# Reading a minibinder interface, mutation by mutation

The target is a Brevibacillus protein annotated as containing a dimethylamine monooxygenase subunit DmmA-like C-terminal domain.

Target sequence: MQKQRCVLLVDAAGEPASHELRKQLSESNLPFEVHHVGKGSLGQPGLAELLSNQQIGTYLYVYTAWDLQKPLLRLAEEAGFSDDEMECRGFGPMSKQVYCSACQEMNEVQQELELFCDFCGIHLTVSDHFSKRLQAYLGYTSIQ

Starting minibinder, 64 residues: MITFKELVEILKSANKGGKLILRNEYNRSEEGWKQWIRRFMNVKKFTLEKKDGDYYLEYEKKEN

Computed backbone of the complex, before any changes:
Amino acid sequence: MQKQRCVLLVDAAGEPASHELRKQLSESNLPFEVHHVGKGSLGQPGLAELLSNQQIGTYLYVYTAWDLQKPLLRLAEEAGFSDDEMECRGFGPMSKQVYCSACQEMNEVQQELELFCDFCGIHLTVSDHFSKRLQAYLGYTSIQ
Amino acid sequence: MITFKELVEILKSANKGGKLILRNEYNRSEEGWKQWIRRFMNVKKFTLEKKDGDYYLEYEKKEN
């Protein structure tokens, strides 16, 4: 509706979902470009230059493994994309940082909603909100 | 049509204070414009008023 043209940043993890997206964009007569990216792309100036040279009104799709999401979002923001001009989807295994509210140690989970803290052993429930201050999801004790 | 790079350069080089009209032809939301103003114009304060589809910006940049 508001989109005039699209750019897709895709890696191997996001590739299958990108085919349905490409079909939808074609059916809507929206011009789009696909650029395959990886961790090596983050160290190259070419991706940042590609993004900053897009015309105003370009919509960005970032369909990649979870570990590329934050770095690519940062590049897009630095190039000038706003939050409502992007759709980011993470694929594949996700490793979250989980802060233990009892002992303040960092734990890792993939998709689990609960864990036992690796350091103090207390049972934690993983918050569904990411804390920018902690750079982690909060792991809190569920009682009852 | 203007690129993200070109518009960012214009906003960065804008006077320390003044008025700008952000034309609706760029198809950006109010929130999109606010993010750009805060991110690229180094503003101390600003107001943004929508009139006839365009955004009227009054701003003052931070001192450097």

The site spans two stretches of the target, Leu51 to Gly57 and Glu77 to Glu85, plus a few N-terminal residues. It is largely loop, with hydrophobic Ile56 and Phe81, exposed backbone and several acidic side chains.

Structures and effects on binding here are a prediction model's estimates, and none has been measured. Each candidate carries mutations to the best binder so far, called the parent, and is compared with it.

## 1. What do isoleucine 2 to alanine and glutamine 35 to isoleucine do?

The binder's Ile2 packs against target Ile56 and shares a backbone hydrogen bond with it. Gln35, in the second helix, touches target Ser82 and hydrogen-bonds to Asp83.

Prediction: The pair is expected to reduce affinity, so the parent stays. Ala2 keeps only the backbone bond, and Ile35 only the Ser82 contact. A greasy side chain may suit this polar patch poorly, though either mutation could be responsible.

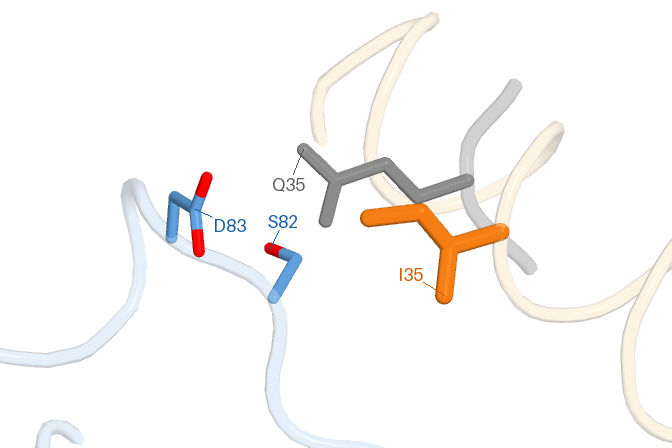
Glutamine 35 to isoleucine beside Ser82 and Asp83, with the old side chain gray, the new one orange and target residues blue. The close-ups each come from a single predicted structure, whose polar contacts are dashed; the description keeps to bonds found in a majority of the models.

## 2. What about threonine 3 to histidine, phenylalanine 4 to glutamine and serine 29 to asparagine?

Thr3 touches target Asn53 and Gln54. Phe4, in the first helix, nestles among target residues including Ser52, Ile56 and Phe81. Ser29 hydrogen-bonds to target Asp84.

Prediction: These mutations are expected to reduce affinity sharply and are dropped. The model cannot place the binder reliably, so contacts cannot reveal the cause.

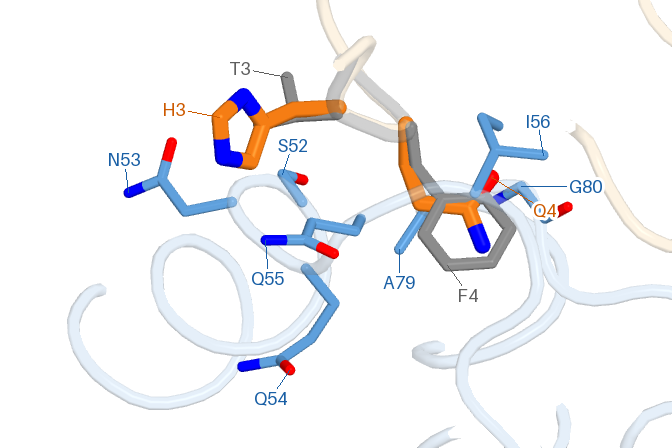
Phenylalanine 4 to glutamine and threonine 3 to histidine near target Ser52, Asn53 and Ile56.

## 3. How do tyrosine 26 to isoleucine and glutamine 35 to asparagine fare?

Tyr26, in a loop, rests on target Ile56, while Gln35 bonds to target Asp83.

Prediction: Affinity is expected to stay about level, and the parent stands. Ile26 still meets Ile56. The shorter Asn35 makes no lasting contact, suggesting that the Asp83 bonds are dispensable.

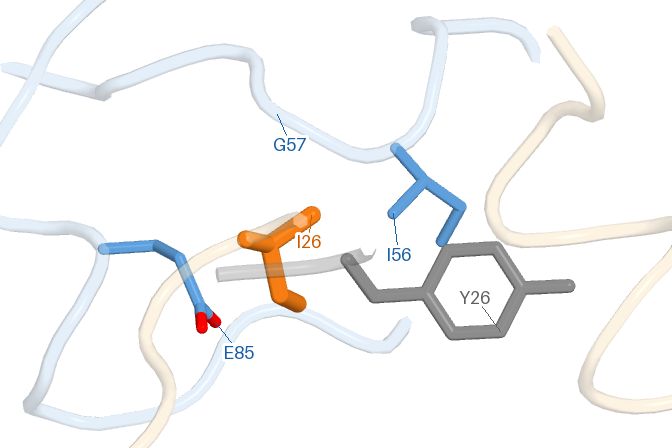
Tyrosine 26 to isoleucine near target Ile56, with the old binder laid onto the new pose.

## 4. What follows from phenylalanine 4 to leucine and valine 8 to isoleucine?

Phe4 sits between the two target stretches, its backbone bonded to target Gln54. Val8, a helical turn along, grazes target Ala79.

Prediction: This candidate is expected to enhance affinity and becomes the parent. Leu4 keeps the backbone bond and most neighbors, trading target Gln55 for Ala79. Ile8 brushes Ala79 and Gly80. Branched leucine may fit the hollow better than a flat ring, although the two mutations are not tested separately.

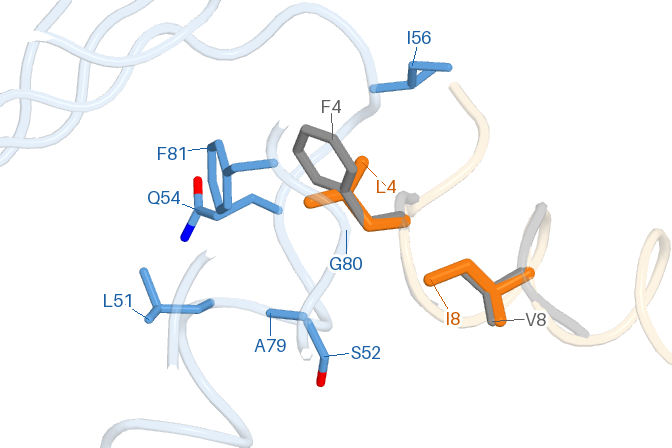
Phenylalanine 4 to leucine and valine 8 to isoleucine among target Ile56, Ala79, Gly80 and Phe81.

## 5. Where do arginine 28 to tryptophan and phenylalanine 40 to tyrosine lead?

Arg28 packs against target Ile56, hydrogen-bonds to the Gly80 backbone and forms a salt bridge with Glu85. Phe40 covers target Gly80.

Prediction: A large reduction in affinity is expected, and the parent remains. No dependable pose emerges. Tryptophan cannot make the salt bridge, a plausible cost, but Tyr40 may also contribute.

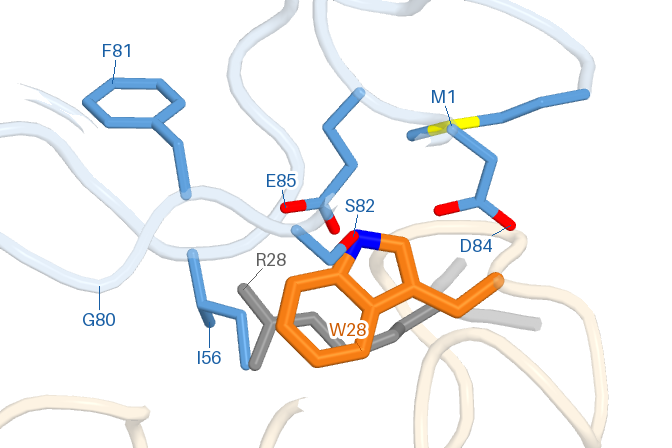
Arginine 28 to tryptophan near target Ile56, Gly80 and Glu85, with the candidate laid onto the parent's pose.

## 6. What about lysine 5 to glycine, arginine 28 to lysine and serine 29 to glutamine?

Lys5 touches target Ser52 and shares a backbone bond with it. Arg28 links target Gly80 and Glu85, and Ser29 bonds to Asp84.

Prediction: The trio is expected to reduce affinity and is set aside. Gly5 retains only its backbone bond. Lys28 keeps the salt bridge but bonds to target Ser82 instead of Gly80, and Gln29 merely touches Asp84. The lost bonds may matter, as may glycine's tendency to loosen helices.

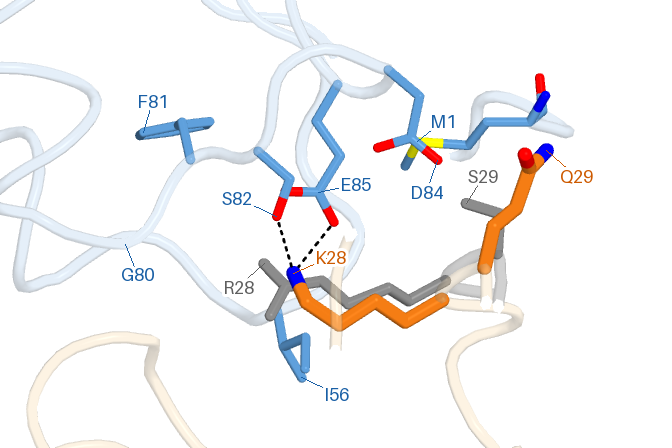
Arginine 28 to lysine and serine 29 to glutamine near target Ser82, Asp84 and Glu85.

## 7. What do isoleucine 8 to leucine and glutamine 35 to glutamate bring?

Ile8 grazes target Ala79 and Gly80. Gln35 bonds to both the backbone and side chain of target Asp83.

Prediction: Little change in affinity is expected, so the parent is kept. Leu8 brushes Ala79. Glu35 holds the backbone bond and touches target Ser82, which may offset placing a negative charge beside Asp83.

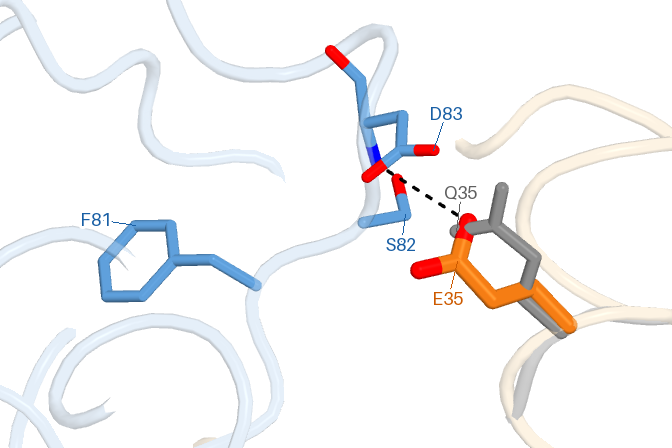
Glutamine 35 to glutamate beside target Ser82 and Asp83.

## 8. How do leucine 4 to methionine, lysine 5 to methionine and serine 29 to lysine compare?

Leu4 fills the hollow between the target stretches, Lys5 lies against target Ser52, and Ser29 bonds to Asp84.

Prediction: Together they are expected to reduce affinity greatly, and none is kept. Met4 retains its backbone bond but packs only against target Ile56 and Phe81. Met5 preserves the Ser52 contacts, and Lys29 makes a backbone hydrogen bond to Asp84 without a salt bridge. Thinner packing at position 4 is one likely contributor.

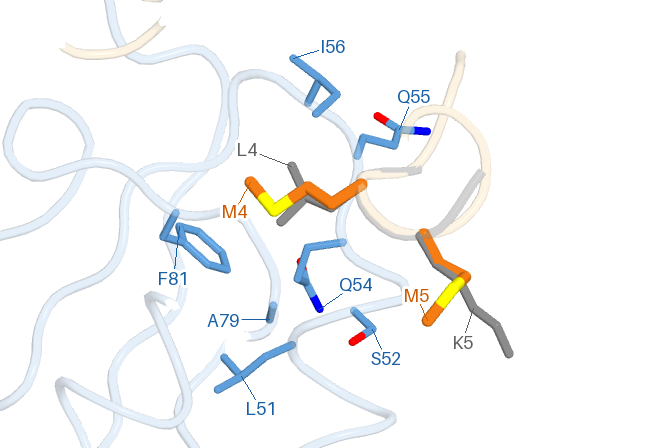
Leucine 4 to methionine and lysine 5 to methionine near target Ser52, Ile56 and Phe81.

## 9. What happens with glutamate 25 to aspartate and arginine 28 to serine?

Glu25 has no regular target partner, whereas Arg28 reaches target Ile56, Gly80 and Glu85.

Prediction: The changes are expected to reduce affinity, leaving the parent in place. Asp25 stays clear of the target, and Ser28 only grazes Ile56 and Glu85. Losing arginine's reach and charge is the likelier cause.

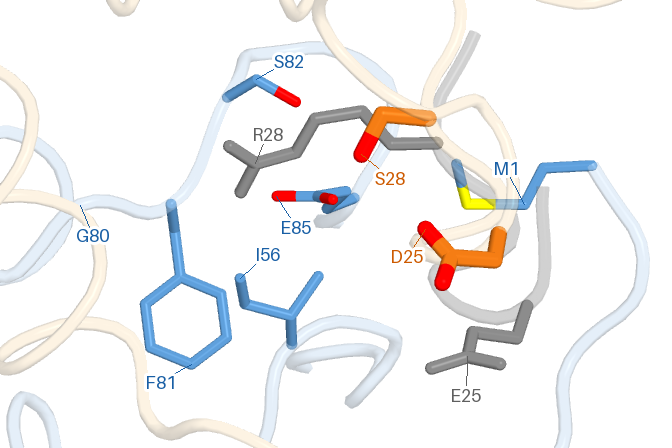
Arginine 28 to serine and glutamate 25 to aspartate, shown with target Ile56, Gly80 and Glu85.

## 10. What about arginine 39 to isoleucine and phenylalanine 40 to arginine?

Arg39, in the second helix, hydrogen-bonds to the backbone of target Glu77 and Phe81. Phe40 lies over target Gly80.

Prediction: Expected affinity falls steeply, and the parent holds. The binder's position is too uncertain to read contacts. Isoleucine's side chain cannot donate hydrogen bonds, and arginine puts a charge where a ring packed, so both could hurt.

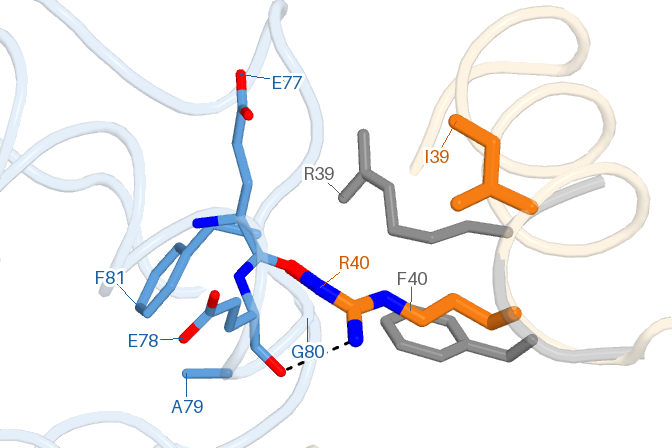
Arginine 39 to isoleucine and phenylalanine 40 to arginine near target Glu77, Gly80 and Phe81.

## 11. How do arginine 28 to lysine and serine 29 to glycine fare?

These loop neighbors hold the target's adjacent acids, Glu85 and Asp84 respectively.

Prediction: This pair is expected to reduce affinity severely and is discarded. No trustworthy pose results. Candidate 6 docks with Lys28, so glycine may add to the damage by removing the hydroxyl and loosening the loop.

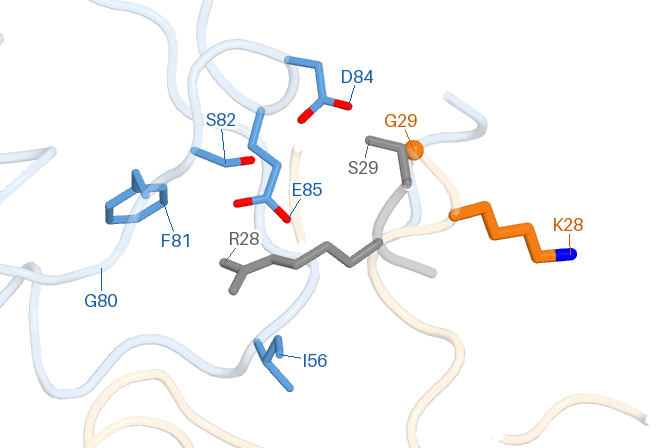
Arginine 28 to lysine and serine 29 to glycine near target Asp84 and Glu85, with the candidate laid onto the parent's pose.

## 12. What comes of threonine 3 to histidine, leucine 4 to tyrosine and phenylalanine 40 to asparagine?

Thr3 touches target Asn53, Leu4 occupies the hollow, and Phe40 covers target Gly80.

Prediction: Affinity is expected to drop heavily, so the parent continues. The model settles on no convincing arrangement. His3 also appears in candidate 2, which makes it a suspect, but it is never tested alone.

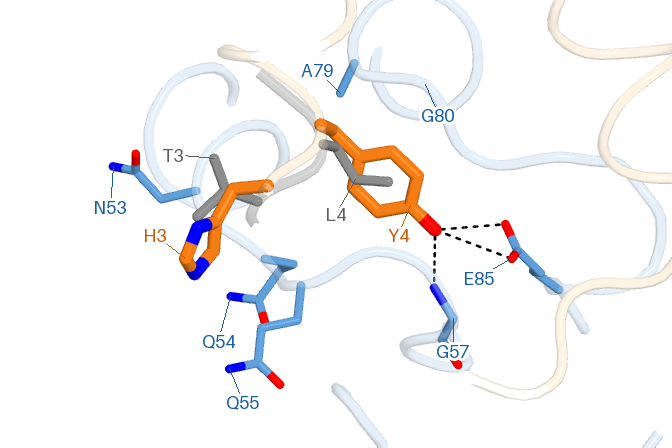
Leucine 4 to tyrosine and threonine 3 to histidine near target Asn53, Gln54 and Gly80.

## 13. What about leucine 4 to glutamine, arginine 28 to valine and tryptophan 36 to histidine?

Leu4 sits in the hollow and Arg28 pairs with target Glu85. Trp36 packs against target Gly80 and hydrogen-bonds to its backbone.

Prediction: The combination is expected to reduce affinity and is not adopted. Gln4 keeps most of leucine's contacts, His36 keeps only the hydrogen bond, and Val28 just skims target Gly57 and Glu85. The missing arginine may again be costly. Since this binder docks, Gln4 alone probably does not explain candidate 2.

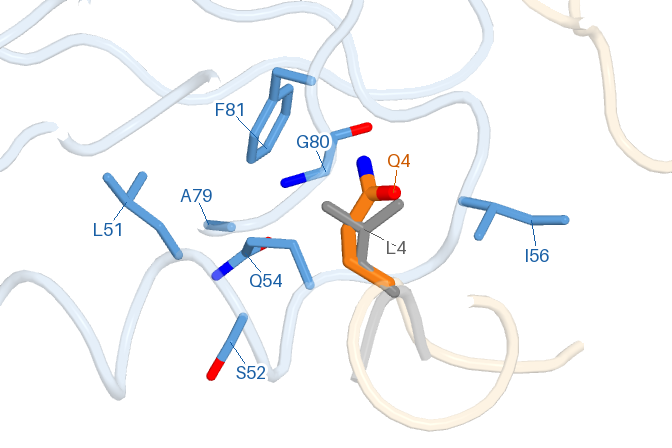
Leucine 4 to glutamine among target Ser52, Ile56 and Phe81.

## 14. What do arginine 23 to proline and tryptophan 36 to valine do?

Arg23, in a loop, has no consistent target contact. Trp36 leans on target Gly80 and bonds to its backbone.

Prediction: These mutations are expected to enhance affinity substantially, and both enter the new parent. Pro23 stays off the target and Val36 hardly reaches Gly80, while the binder's Ile2 and Leu7 regain contact with target Ile56. Contacts do little to explain so large a gain. Proline may stiffen the loop, or the smaller valine may let the binder settle better.

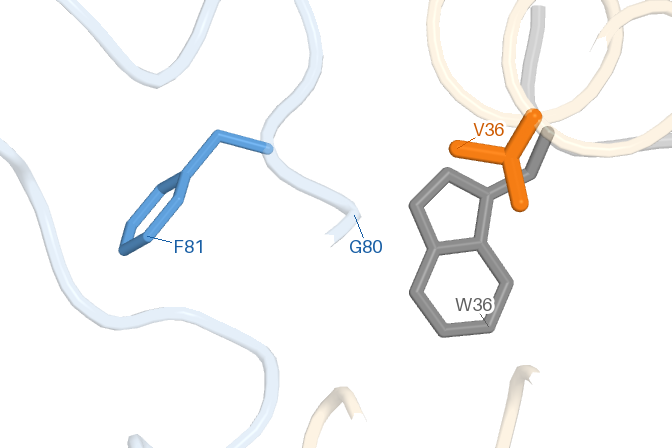
Tryptophan 36 to valine beside target Gly80 and Phe81.

## 15. How do methionine 1 to proline, lysine 12 to arginine and asparagine 24 to glutamate compare?

Met1 packs against target Gln55. Neither Lys12 nor Asn24 steadily engages the target.

Prediction: The trio is expected to enhance affinity and carries forward as the parent. Pro1 lightly touches target Arg5, Gln55 and Ile56, and the other two remain out of contact. With no clear interface explanation, the benefit may lie within the binder's own fold.

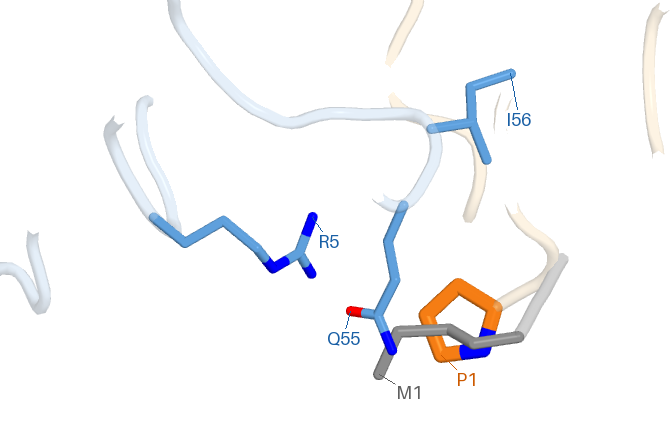
Methionine 1 to proline near target Arg5, Gln55 and Ile56.

## 16. What follows from arginine 39 to lysine and phenylalanine 40 to methionine?

Arg39 bonds to the backbone of target Glu77 and Phe81. Phe40 now spans target Glu78 and Gly80.

Prediction: Reduced affinity is expected, and the parent is retained. Lys39 gains a salt bridge to Glu78 but loses both backbone bonds, while Met40 leaves Gly80. The new charge pair apparently cannot replace arginine's branched hydrogen bonding and the ring's coverage.

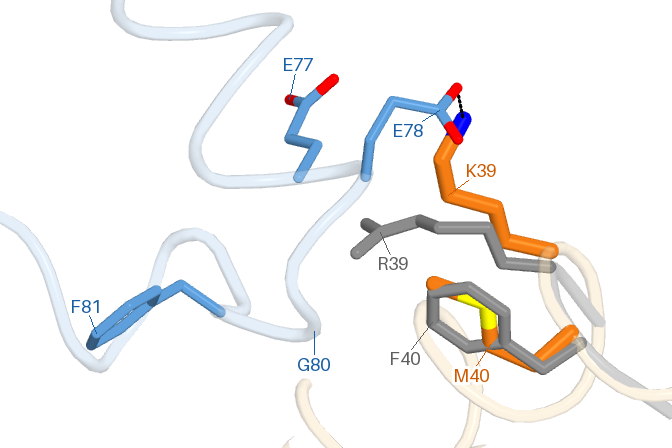
Arginine 39 to lysine and phenylalanine 40 to methionine near target Glu77, Glu78 and Gly80.

## 17. Where do tyrosine 26 to isoleucine and serine 29 to threonine lead?

Tyr26 rests on target Ile56, and Ser29 bonds to target Asp84.

Prediction: The candidate is expected to reduce affinity, so the parent stays. Thr29 keeps the bond, but Ile26 shifts to target Gln2 and Gln4. Ile26 stays on Ile56 in candidate 3 with no net cost, so the loop's rearrangement here may depend on Thr29 or the newer parent.

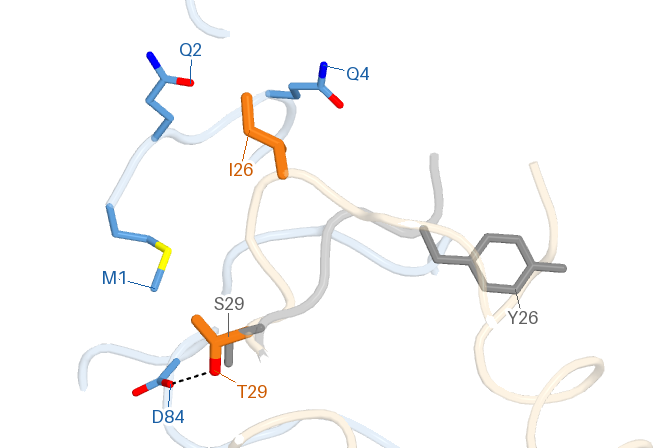
Tyrosine 26 to isoleucine and serine 29 to threonine near target Gln2, Gln4 and Asp84, with the old binder laid onto the new pose.

## What this target wants

The best design is candidate 15, which includes the mutations from candidates 4 and 14. Its interface is confidently modelled, and its predicted affinity is far above the starting binder's.

Final sequence: PITLKELIEILRSANKGGKLILPEEYNRSEEGWKQVIRRFMNVKKFTLEKKDGDYYLEYEKKEN

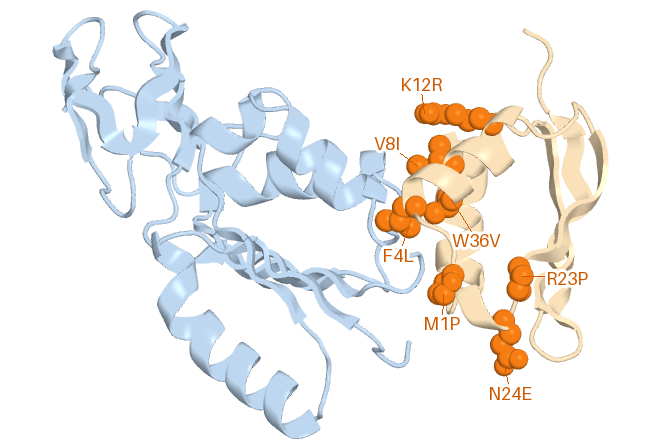
The final complex, with the target pale blue, the binder pale orange and side chains that differ from the start as orange spheres.

The predictions favor a binder whose positions 2, 4 and 5 make backbone hydrogen bonds to target Ile56, Gln54 and Ser52, with a branched hydrophobic residue, leucine, at position 4. The binder's Tyr26 and Trp33 pack against Ile56.

Along the acidic stretch, they favor arginine at 28 for target Gly80 and Glu85, serine at 29 for Asp84, arginine at 39 for the Glu77 and Phe81 backbone, and phenylalanine at 40 over Gly80. Position 35 tolerates several polar side chains, and position 36 needs no large ring, at least alongside Pro23.

Every candidate replacing Thr3, Arg28, Ser29, Arg39 or Phe40 is predicted to bind more weakly. Mutations always come in groups, so individual blame is uncertain, but the predictions favor leaving these residues alone and avoiding even lysine in place of either arginine.